Nanobody design against a CENP-V/GFA domain-containing protein from Vibrionales

The surface this nanobody covered was a patch of strands and loops in which charged side chains lay among hydrophobic ones. It belonged to a CENP-V/GFA domain-containing protein from Vibrionales, and the sequence used may be a single domain of it. All structures here were computer models of the complex, and every binding outcome was a prediction rather than a measurement.

Target sequence: MTNIIHTGECACGLVQLRCKDEPLRTSICHCFECQKRTGSVFGVQAKFDKEQVILDGDTTNYTRISDDGNEVKYEFCPACGTTMRLLLSTAPEIVVVPVGIFNNTEFHEPKVSIYEQRKHGWVSFECTMEHIQ

Starting nanobody: EVQLQASGGGLVQPGGSLRLSCAASGITLSDTEPSWYRQAPGKQREVVATILPLGITDYQDSVEGRFTISRDMAKNTVYLQMNSLKPEDTAVYFCNAFEIKPDFRLYWGQGTQVTVSS

A model of the two together, with the target as the first chain:
Amino acid sequence: MTNIIHTGECACGLVQLRCKDEPLRTSICHCFECQKRTGSVFGVQAKFDKEQVILDGDTTNYTRISDDGNEVKYEFCPACGTTMRLLLSTAPEIVVVPVGIFNNTEFHEPKVSIYEQRKHGWVSFECTMEHIQ
Amino acid sequence: EVQLQASGGGLVQPGGSLRLSCAASGITLSDTEPSWYRQAPGKQREVVATILPLGITDYQDSVEGRFTISRDMAKNTVYLQMNSLKPEDTAVYFCNAFEIKPDFRLYWGQGTQVTVSS
Repeated sequence: MTNIIHTGECACGLVQLRCKDEPLRTSICHCFECQKRTGSVFGVQAKFDKEQVILDGDTTNYTRISDDGNEVKYEFCPACGTTMRLLLSTAPEIVVVPVGIFNNTEFHEPKVSIYEQRKHGWVSFECTMEHIQ
Repeated sequence: EVQLQASGGGLVQPGGSLRLSCAASGITLSDTEPSWYRQAPGKQREVVATILPLGITDYQDSVEGRFTISRDMAKNTVYLQMNSLKPEDTAVYFCNAFEIKPDFRLYWGQGTQVTVSS
């Protein structure tokens, strides 16, 4: 195994993120909160152990409360609005990173697609995944 | 109350085998992503193996081909079969389960010591 660094950046370049080694998993989430966060029809995120991830630059954040009373924090660039990572109060040992910031079309393809009862019907994927409602 | 109870660790000679078990109560493993992690003294905790809710598995390169993650849904238990053990596999092994619905929630089991030494 090589020591790989994945570098991501916000749209304006003021916030950068470095991830050491491979993610635990890349996943697709169709839940409405991921749709709202992205302004698109799903989110694609990579999960890392928190110690794999270093963020450089200043972020601001938005914290939402889930139906079960748990916090989800979005850290984003205050200048351009790009979400750099998500933090989960129920899983503080991991950091969730939107894949799009890596500027890498060869980044790890997703292995799971969740909340598919909310997937837009015109969307299909070429990769082999577990499909979870 | 959710509990993950890991067991099966011990002392084994190089080339030997061990089977770790992680029994879950208070949560049904079918909608979780169970993983085995390990942490050697002075090192960061690292993921060793993961099994997705419908059965796809993923392994750290250093253990692929030697370790097998599996589960028994009737017993609500996840396993790690460790073959061809090496001294560098010596660590405390932890299981966890990542519940992806309704909220993302991570549950950890207690660690079990694996020592590979002659």

Numbering runs sequentially along each chain, with no antibody scheme. At the start, the binder's CDR2 lay against target Lys111, Glu130 and Ile132, while CDR3 reached from target Tyr115 across to Thr90 and Glu93. Each step changed one binder residue and was compared with the working design, the best one up to that point.

Step 1. L54F, in CDR2, had a strongly negative predicted effect. Binder Leu54 had rested against target Glu130 and made a backbone hydrogen bond to it. With phenylalanine, the complex could not be modeled reliably. The rigid ring may have been too bulky, but there were no trustworthy contacts to check that against.

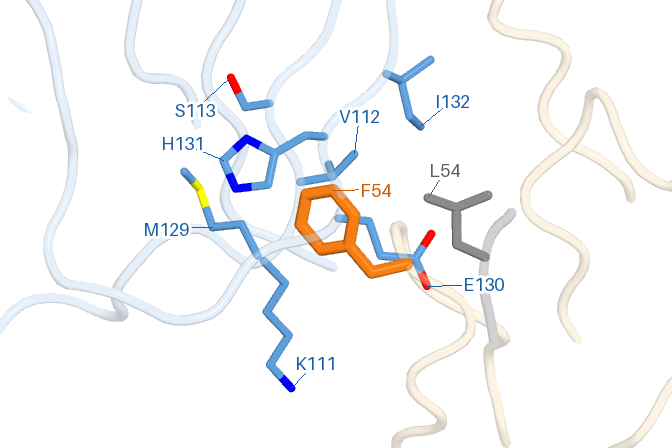
L54F laid onto the earlier design's pose near target Glu130 and Ile132, with the old side chain gray, the new one orange and target residues blue. The close-ups each come from a single predicted structure, whose polar contacts are dashed; the text goes by what most predictions agree on, which may be fewer bonds.

Step 2. I56T, also in CDR2, raised predicted affinity. Binder Ile56 had leaned on target Glu130 and hydrogen-bonded to it through the backbone. Threonine preserved both interactions and added a side-chain hydrogen bond. It is branched like isoleucine but carries a hydroxyl, which probably made it a better neighbor for an acidic residue. I56T entered the working design.

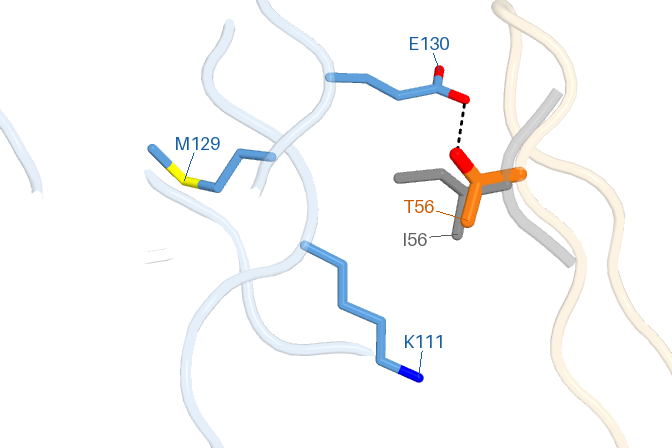
I56T beside target Lys111, Met129 and Glu130.

Step 3. F104Y, in CDR3, was predicted to be tolerated, with no real gain. Like the phenylalanine, tyrosine contacted target Leu88 and Ile114 and made a backbone hydrogen bond to Thr90. Its hydroxyl found no partner, suggesting that the ring was the useful part. Phe104 was retained.

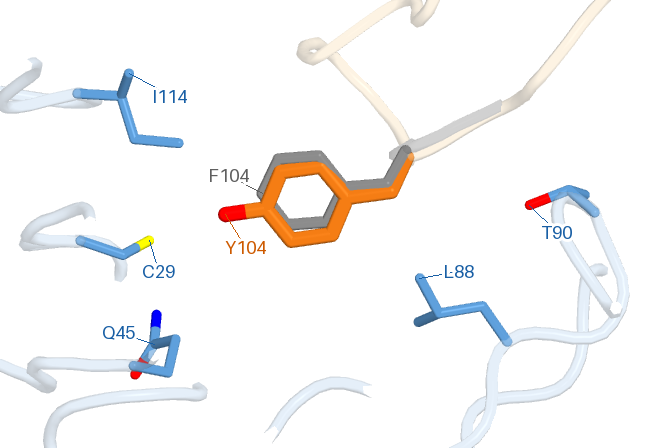
F104Y among target Leu88, Thr90 and Ile114.

Step 4. K101I, in CDR3, underperformed in silico. Binder Lys101 had lain against target Tyr115 and Gln133 and hydrogen-bonded to the Gln133 backbone. Isoleucine held on to Tyr115 alone. Being shorter and having no amino group, it could not supply that bond to the target's last residue, a likely reason for the decline.

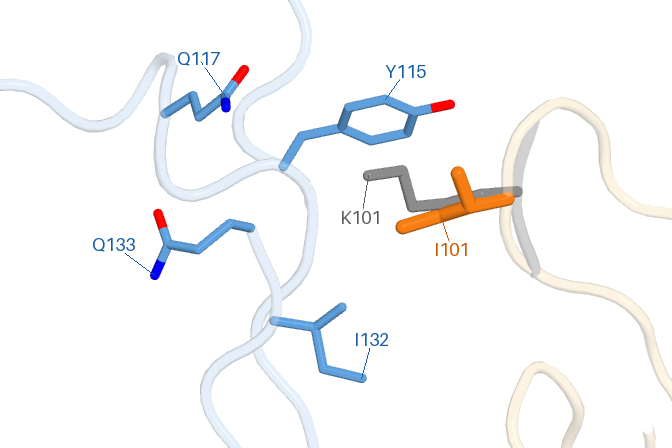
K101I near target Tyr115 and Gln133.

Step 5. R105T, in CDR3, was predicted to be advantageous. In the working design, binder Arg105 had touched target Thr90 and hydrogen-bonded to Asn70. Threonine gave up the Asn70 bond but stayed against Thr90, and binder Asp103 gained a backbone hydrogen bond to Thr90. A compact side chain may have let the loop settle better there. The change was carried forward.

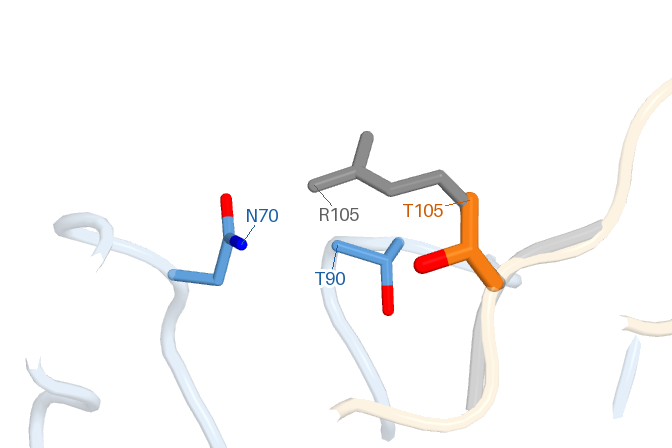
R105T with target Asn70 and Thr90.

Step 6. With T56N, predicted affinity was much lower. Asparagine reproduced the kinds of contact that binder Thr56 had made with target Glu130, including backbone and side-chain hydrogen bonds, so the contacts did not explain the drop. Both threonine and the original isoleucine branch at the beta carbon, and that shape may have helped hold CDR2 in position.

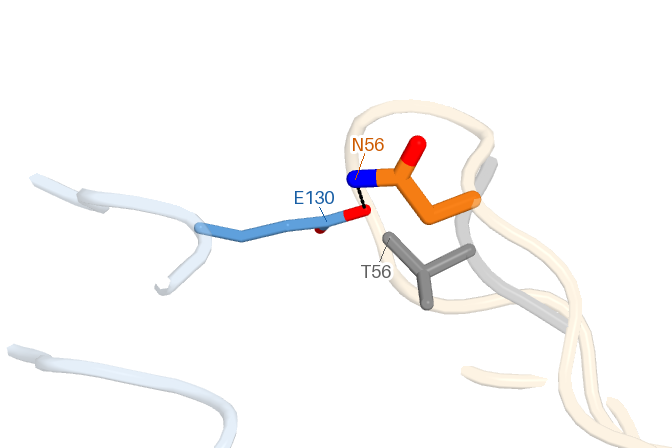
T56N next to target Glu130.

Step 7. G55N, in CDR2, was predicted to be severely damaging. Binder Gly55 had made a backbone hydrogen bond to target Glu130, whereas the variant yielded no dependable binding arrangement. Glycine fits tight spaces and unusual backbone angles, and either property could have mattered here.

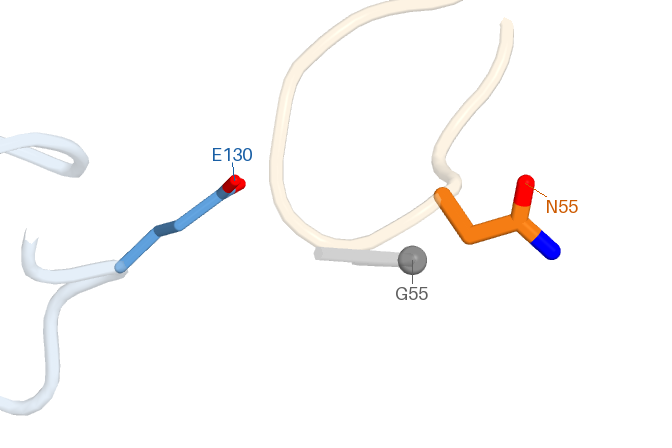
G55N beside target Glu130.

Step 8. P53R, in CDR2, underperformed badly in silico. Arginine maintained the proline's contact with target Ile132 and even added a backbone hydrogen bond to Glu130. Farther away, binder Tyr37 lost its hold on target Asp49, and binder Glu33 no longer nestled against target Arg25. Proline's rigidity may have supported the fit of the wider interface.

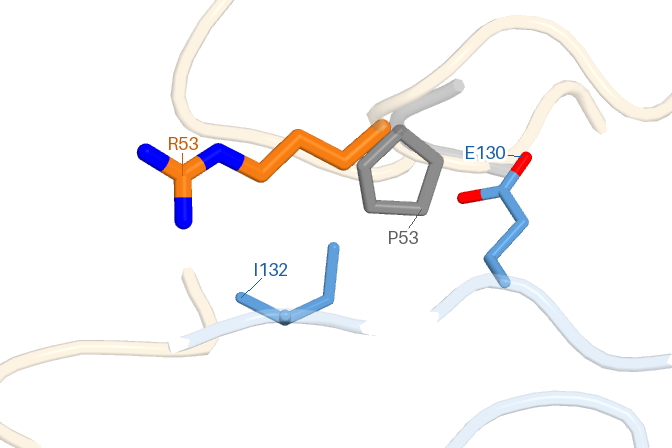
P53R near target Glu130 and Ile132.

Step 9. The predicted effect of L106P, in CDR3, was negative. Binder Leu106 had formed a backbone-to-backbone hydrogen bond with target Thr90 and contacted Ala91, Glu93 and Ile94. Proline, which has no backbone NH to donate, lost the bond and touched only Ala91. Binder Arg45 gained a salt bridge to target Asp49, but binder Glu33 lost one to target Lys47. Reduced coverage of the target probably contributed.

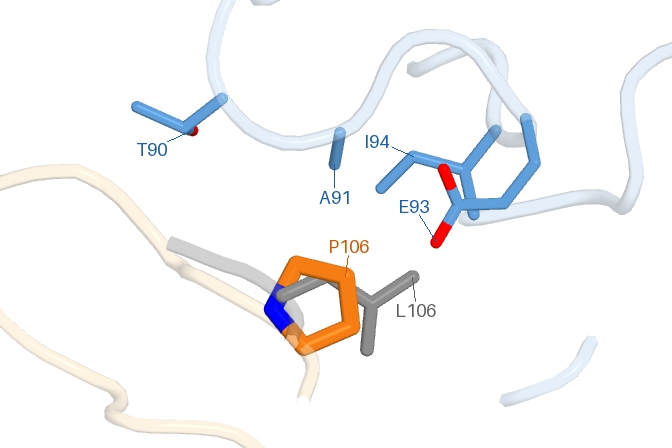
L106P facing target Thr90, Ala91, Glu93 and Ile94.

Step 10. P102G, in CDR3, outperformed the working design in silico by a wide margin. Proline and glycine both made a backbone hydrogen bond to target Tyr115, and the only new contact was between binder Phe98 and target Leu88. That seemed too little to explain so large a gain. Removing the ring may have relieved strain or crowding in the loop. The working design took on P102G.

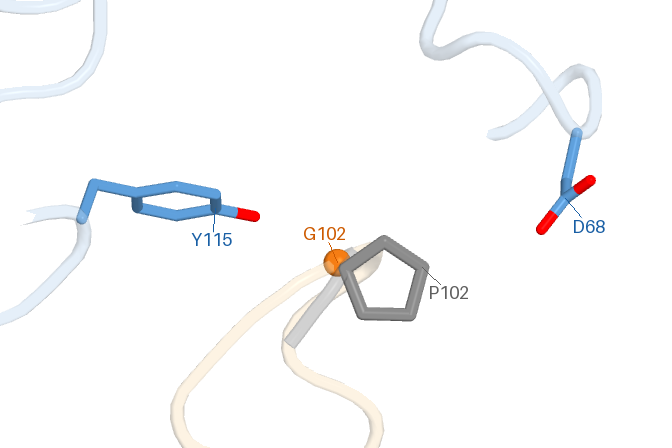
P102G with target Asp68 and Tyr115.

Step 11. D103S, in CDR3, left predicted affinity essentially unchanged. Binder Asp103 had hydrogen-bonded to target Ser66 and Asn70, but sat near the similarly charged Asp68. Serine removed that repulsion, touched Asp68 and made backbone hydrogen bonds to it and Thr90, while forfeiting the Ser66 and Asn70 bonds. Gains and losses apparently canceled, and Asp103 stayed.

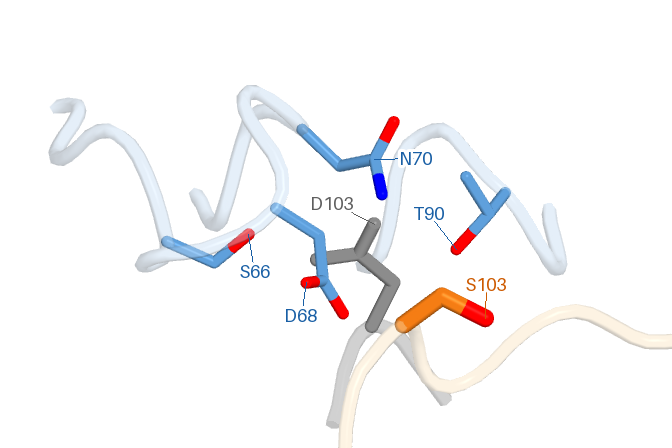
D103S among target Ser66, Asp68, Asn70 and Thr90.

Step 12. I100L, in CDR3, was neutral in silico and was not adopted. Binder Ile100 had rested on target Ile132, whereas leucine only grazed that residue, Arg25, Ile114 and Tyr115. The salt bridge from binder Asp58 to target Lys111 also disappeared. Neither interaction seemed decisive.

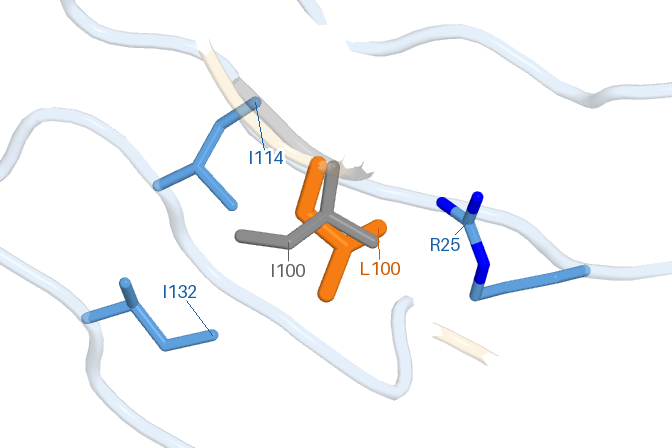
I100L near target Arg25, Ile114 and Ile132.

Step 13. G102A lowered predicted affinity. The backbone hydrogen bond to target Tyr115 survived, but neighboring binder residues lost contacts: Ile100 with target Ile132, Asp103 with Ser66, and Phe104 with Ile114. Since glycine had now beaten both alanine and proline, the loop probably needed backbone freedom or empty space here.

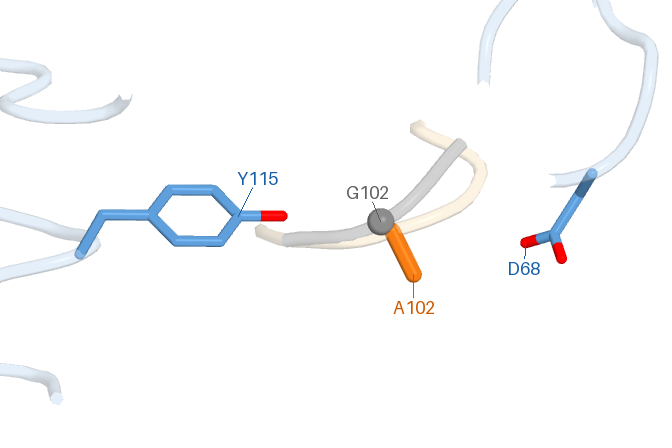
G102A with target Asp68 and Tyr115.

Step 14. L54T had a large negative predicted effect. Binder Leu54 by now contacted both Glu130 and Ile132 of the target, and threonine reached only Glu130. The backbone hydrogen bonds to Glu130 from binder positions 54, 55 and 56 all vanished. Leucine's particular size and shape may have seated the whole segment, with threonine too short and phenylalanine too bulky.

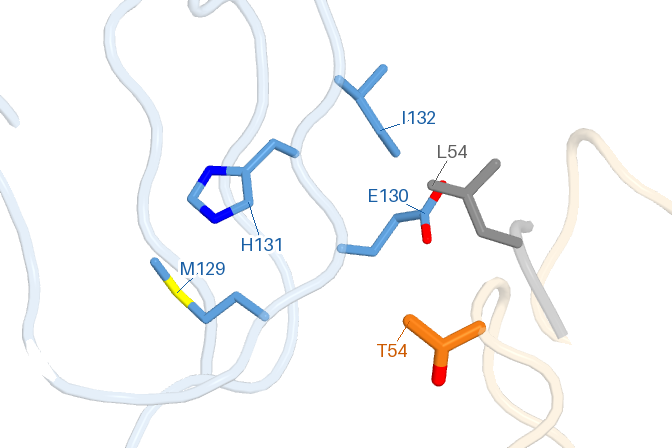
L54T beside target Glu130, His131 and Ile132.

Step 15. L52F, in CDR2, was predicted to be tolerated but brought no benefit. Binder Leu52 had touched target Lys111 and Glu130. The ring stayed on Lys111 and exchanged Glu130 for Arg25 and Val112, while binder Asp58 lost its salt bridge to Lys111. This looked like an even trade, and Leu52 remained.

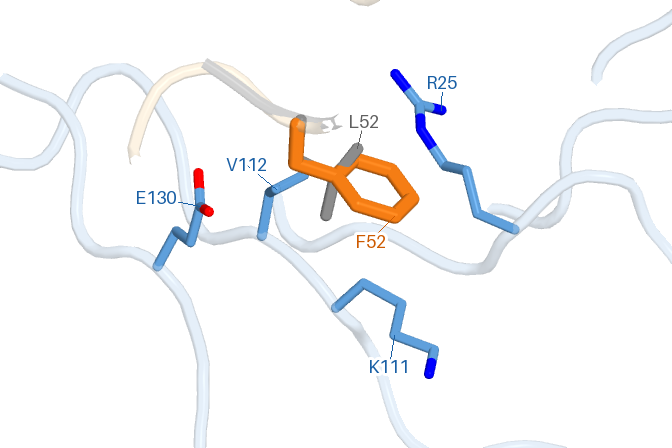
L52F among target Arg25, Lys111, Val112 and Glu130.

Step 16. L106G was predicted to be damaging. Glycine preserved the backbone hydrogen bond to target Thr90 but had no side chain to cover Ala91 and Glu93. Binder Phe98 picked up those contacts, though it left target Lys47, and binder Tyr37 separated from target Asp49. Together with the proline result, this suggested that the leucine side chain itself mattered.

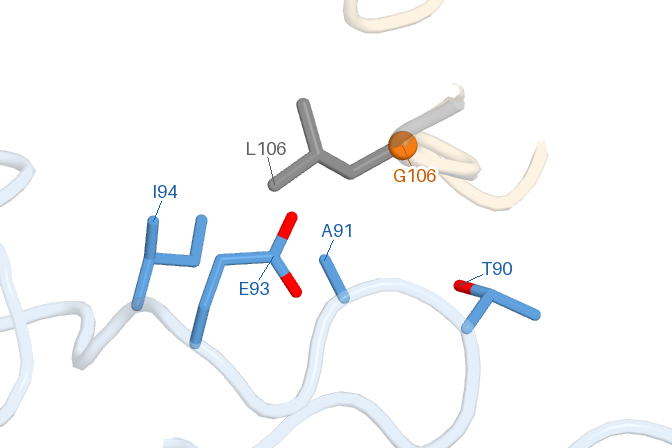
L106G facing target Thr90, Ala91, Glu93 and Ile94.

Step 17. L54F, tried again on the current working design, gave far lower predicted affinity. Leucine's fit against target Glu130 and Ile132 gave way, once more, to a complex too uncertain to interpret. The changes adopted since the first attempt had evidently not made the ring acceptable.

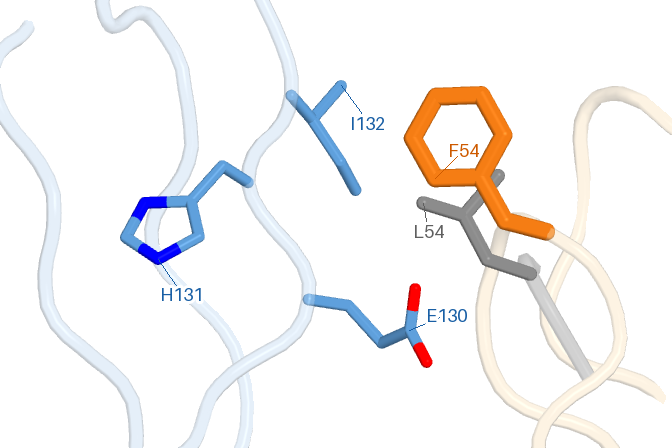
L54F near target Glu130, His131 and Ile132.

Step 18. G55S underperformed sharply in silico. The backbone hydrogen bond from binder Gly55 to target Glu130 was lost, and serine made no consistent contact with the target. With asparagine also faring poorly, even a small side chain seemed to disturb this part of CDR2.

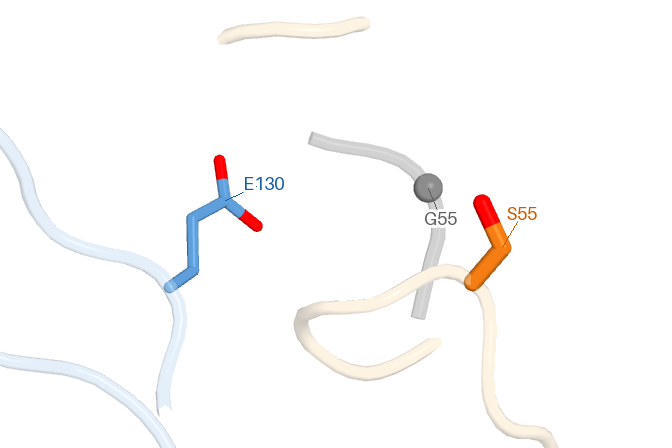
G55S beside target Glu130.

The best design overall was I56T/P102G/R105T. It far outperformed the starting nanobody in silico, and its interface was modeled with confidence.

Final nanobody: EVQLQASGGGLVQPGGSLRLSCAASGITLSDTEPSWYRQAPGKQREVVATILPLGTTDYQDSVEGRFTISRDMAKNTVYLQMNSLKPEDTAVYFCNAFEIKGDFTLYWGQGTQVTVSS

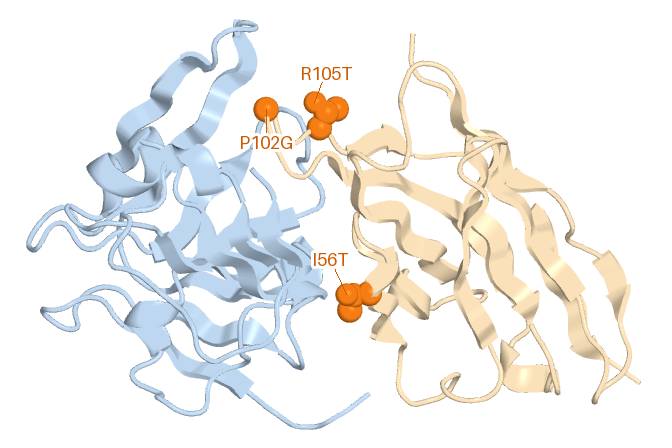
The final complex, with the target pale blue, the binder pale orange and the side chains that differ from the start shown as orange spheres.

Against this target, the predictions favored a precisely shaped CDR2 around target Glu130: rigid Pro53, aliphatic Leu54, Gly55 with no side chain, and Thr56 with its branched shape and hydroxyl. In CDR3, they favored long, hydrogen-bonding Lys101 toward target Gln133, flexible Gly102 beside Tyr115, compact Thr105 against Thr90, and hydrophobic Leu106 over Ala91 and Glu93. Binder positions 52, 100, 103 and 104 each accepted the one alternative tried. The final model also paired binder Glu33 with target Arg25 and Lys47, Tyr37 with Asp49, and Trp108 with Glu93, though those binder residues were never varied.

The predictions argued most strongly against arginine at binder position 53, phenylalanine or threonine at 54, even small side chains at 55, asparagine at 56 and proline at 102. They also disfavored isoleucine at 101, alanine at 102, and proline or glycine at 106.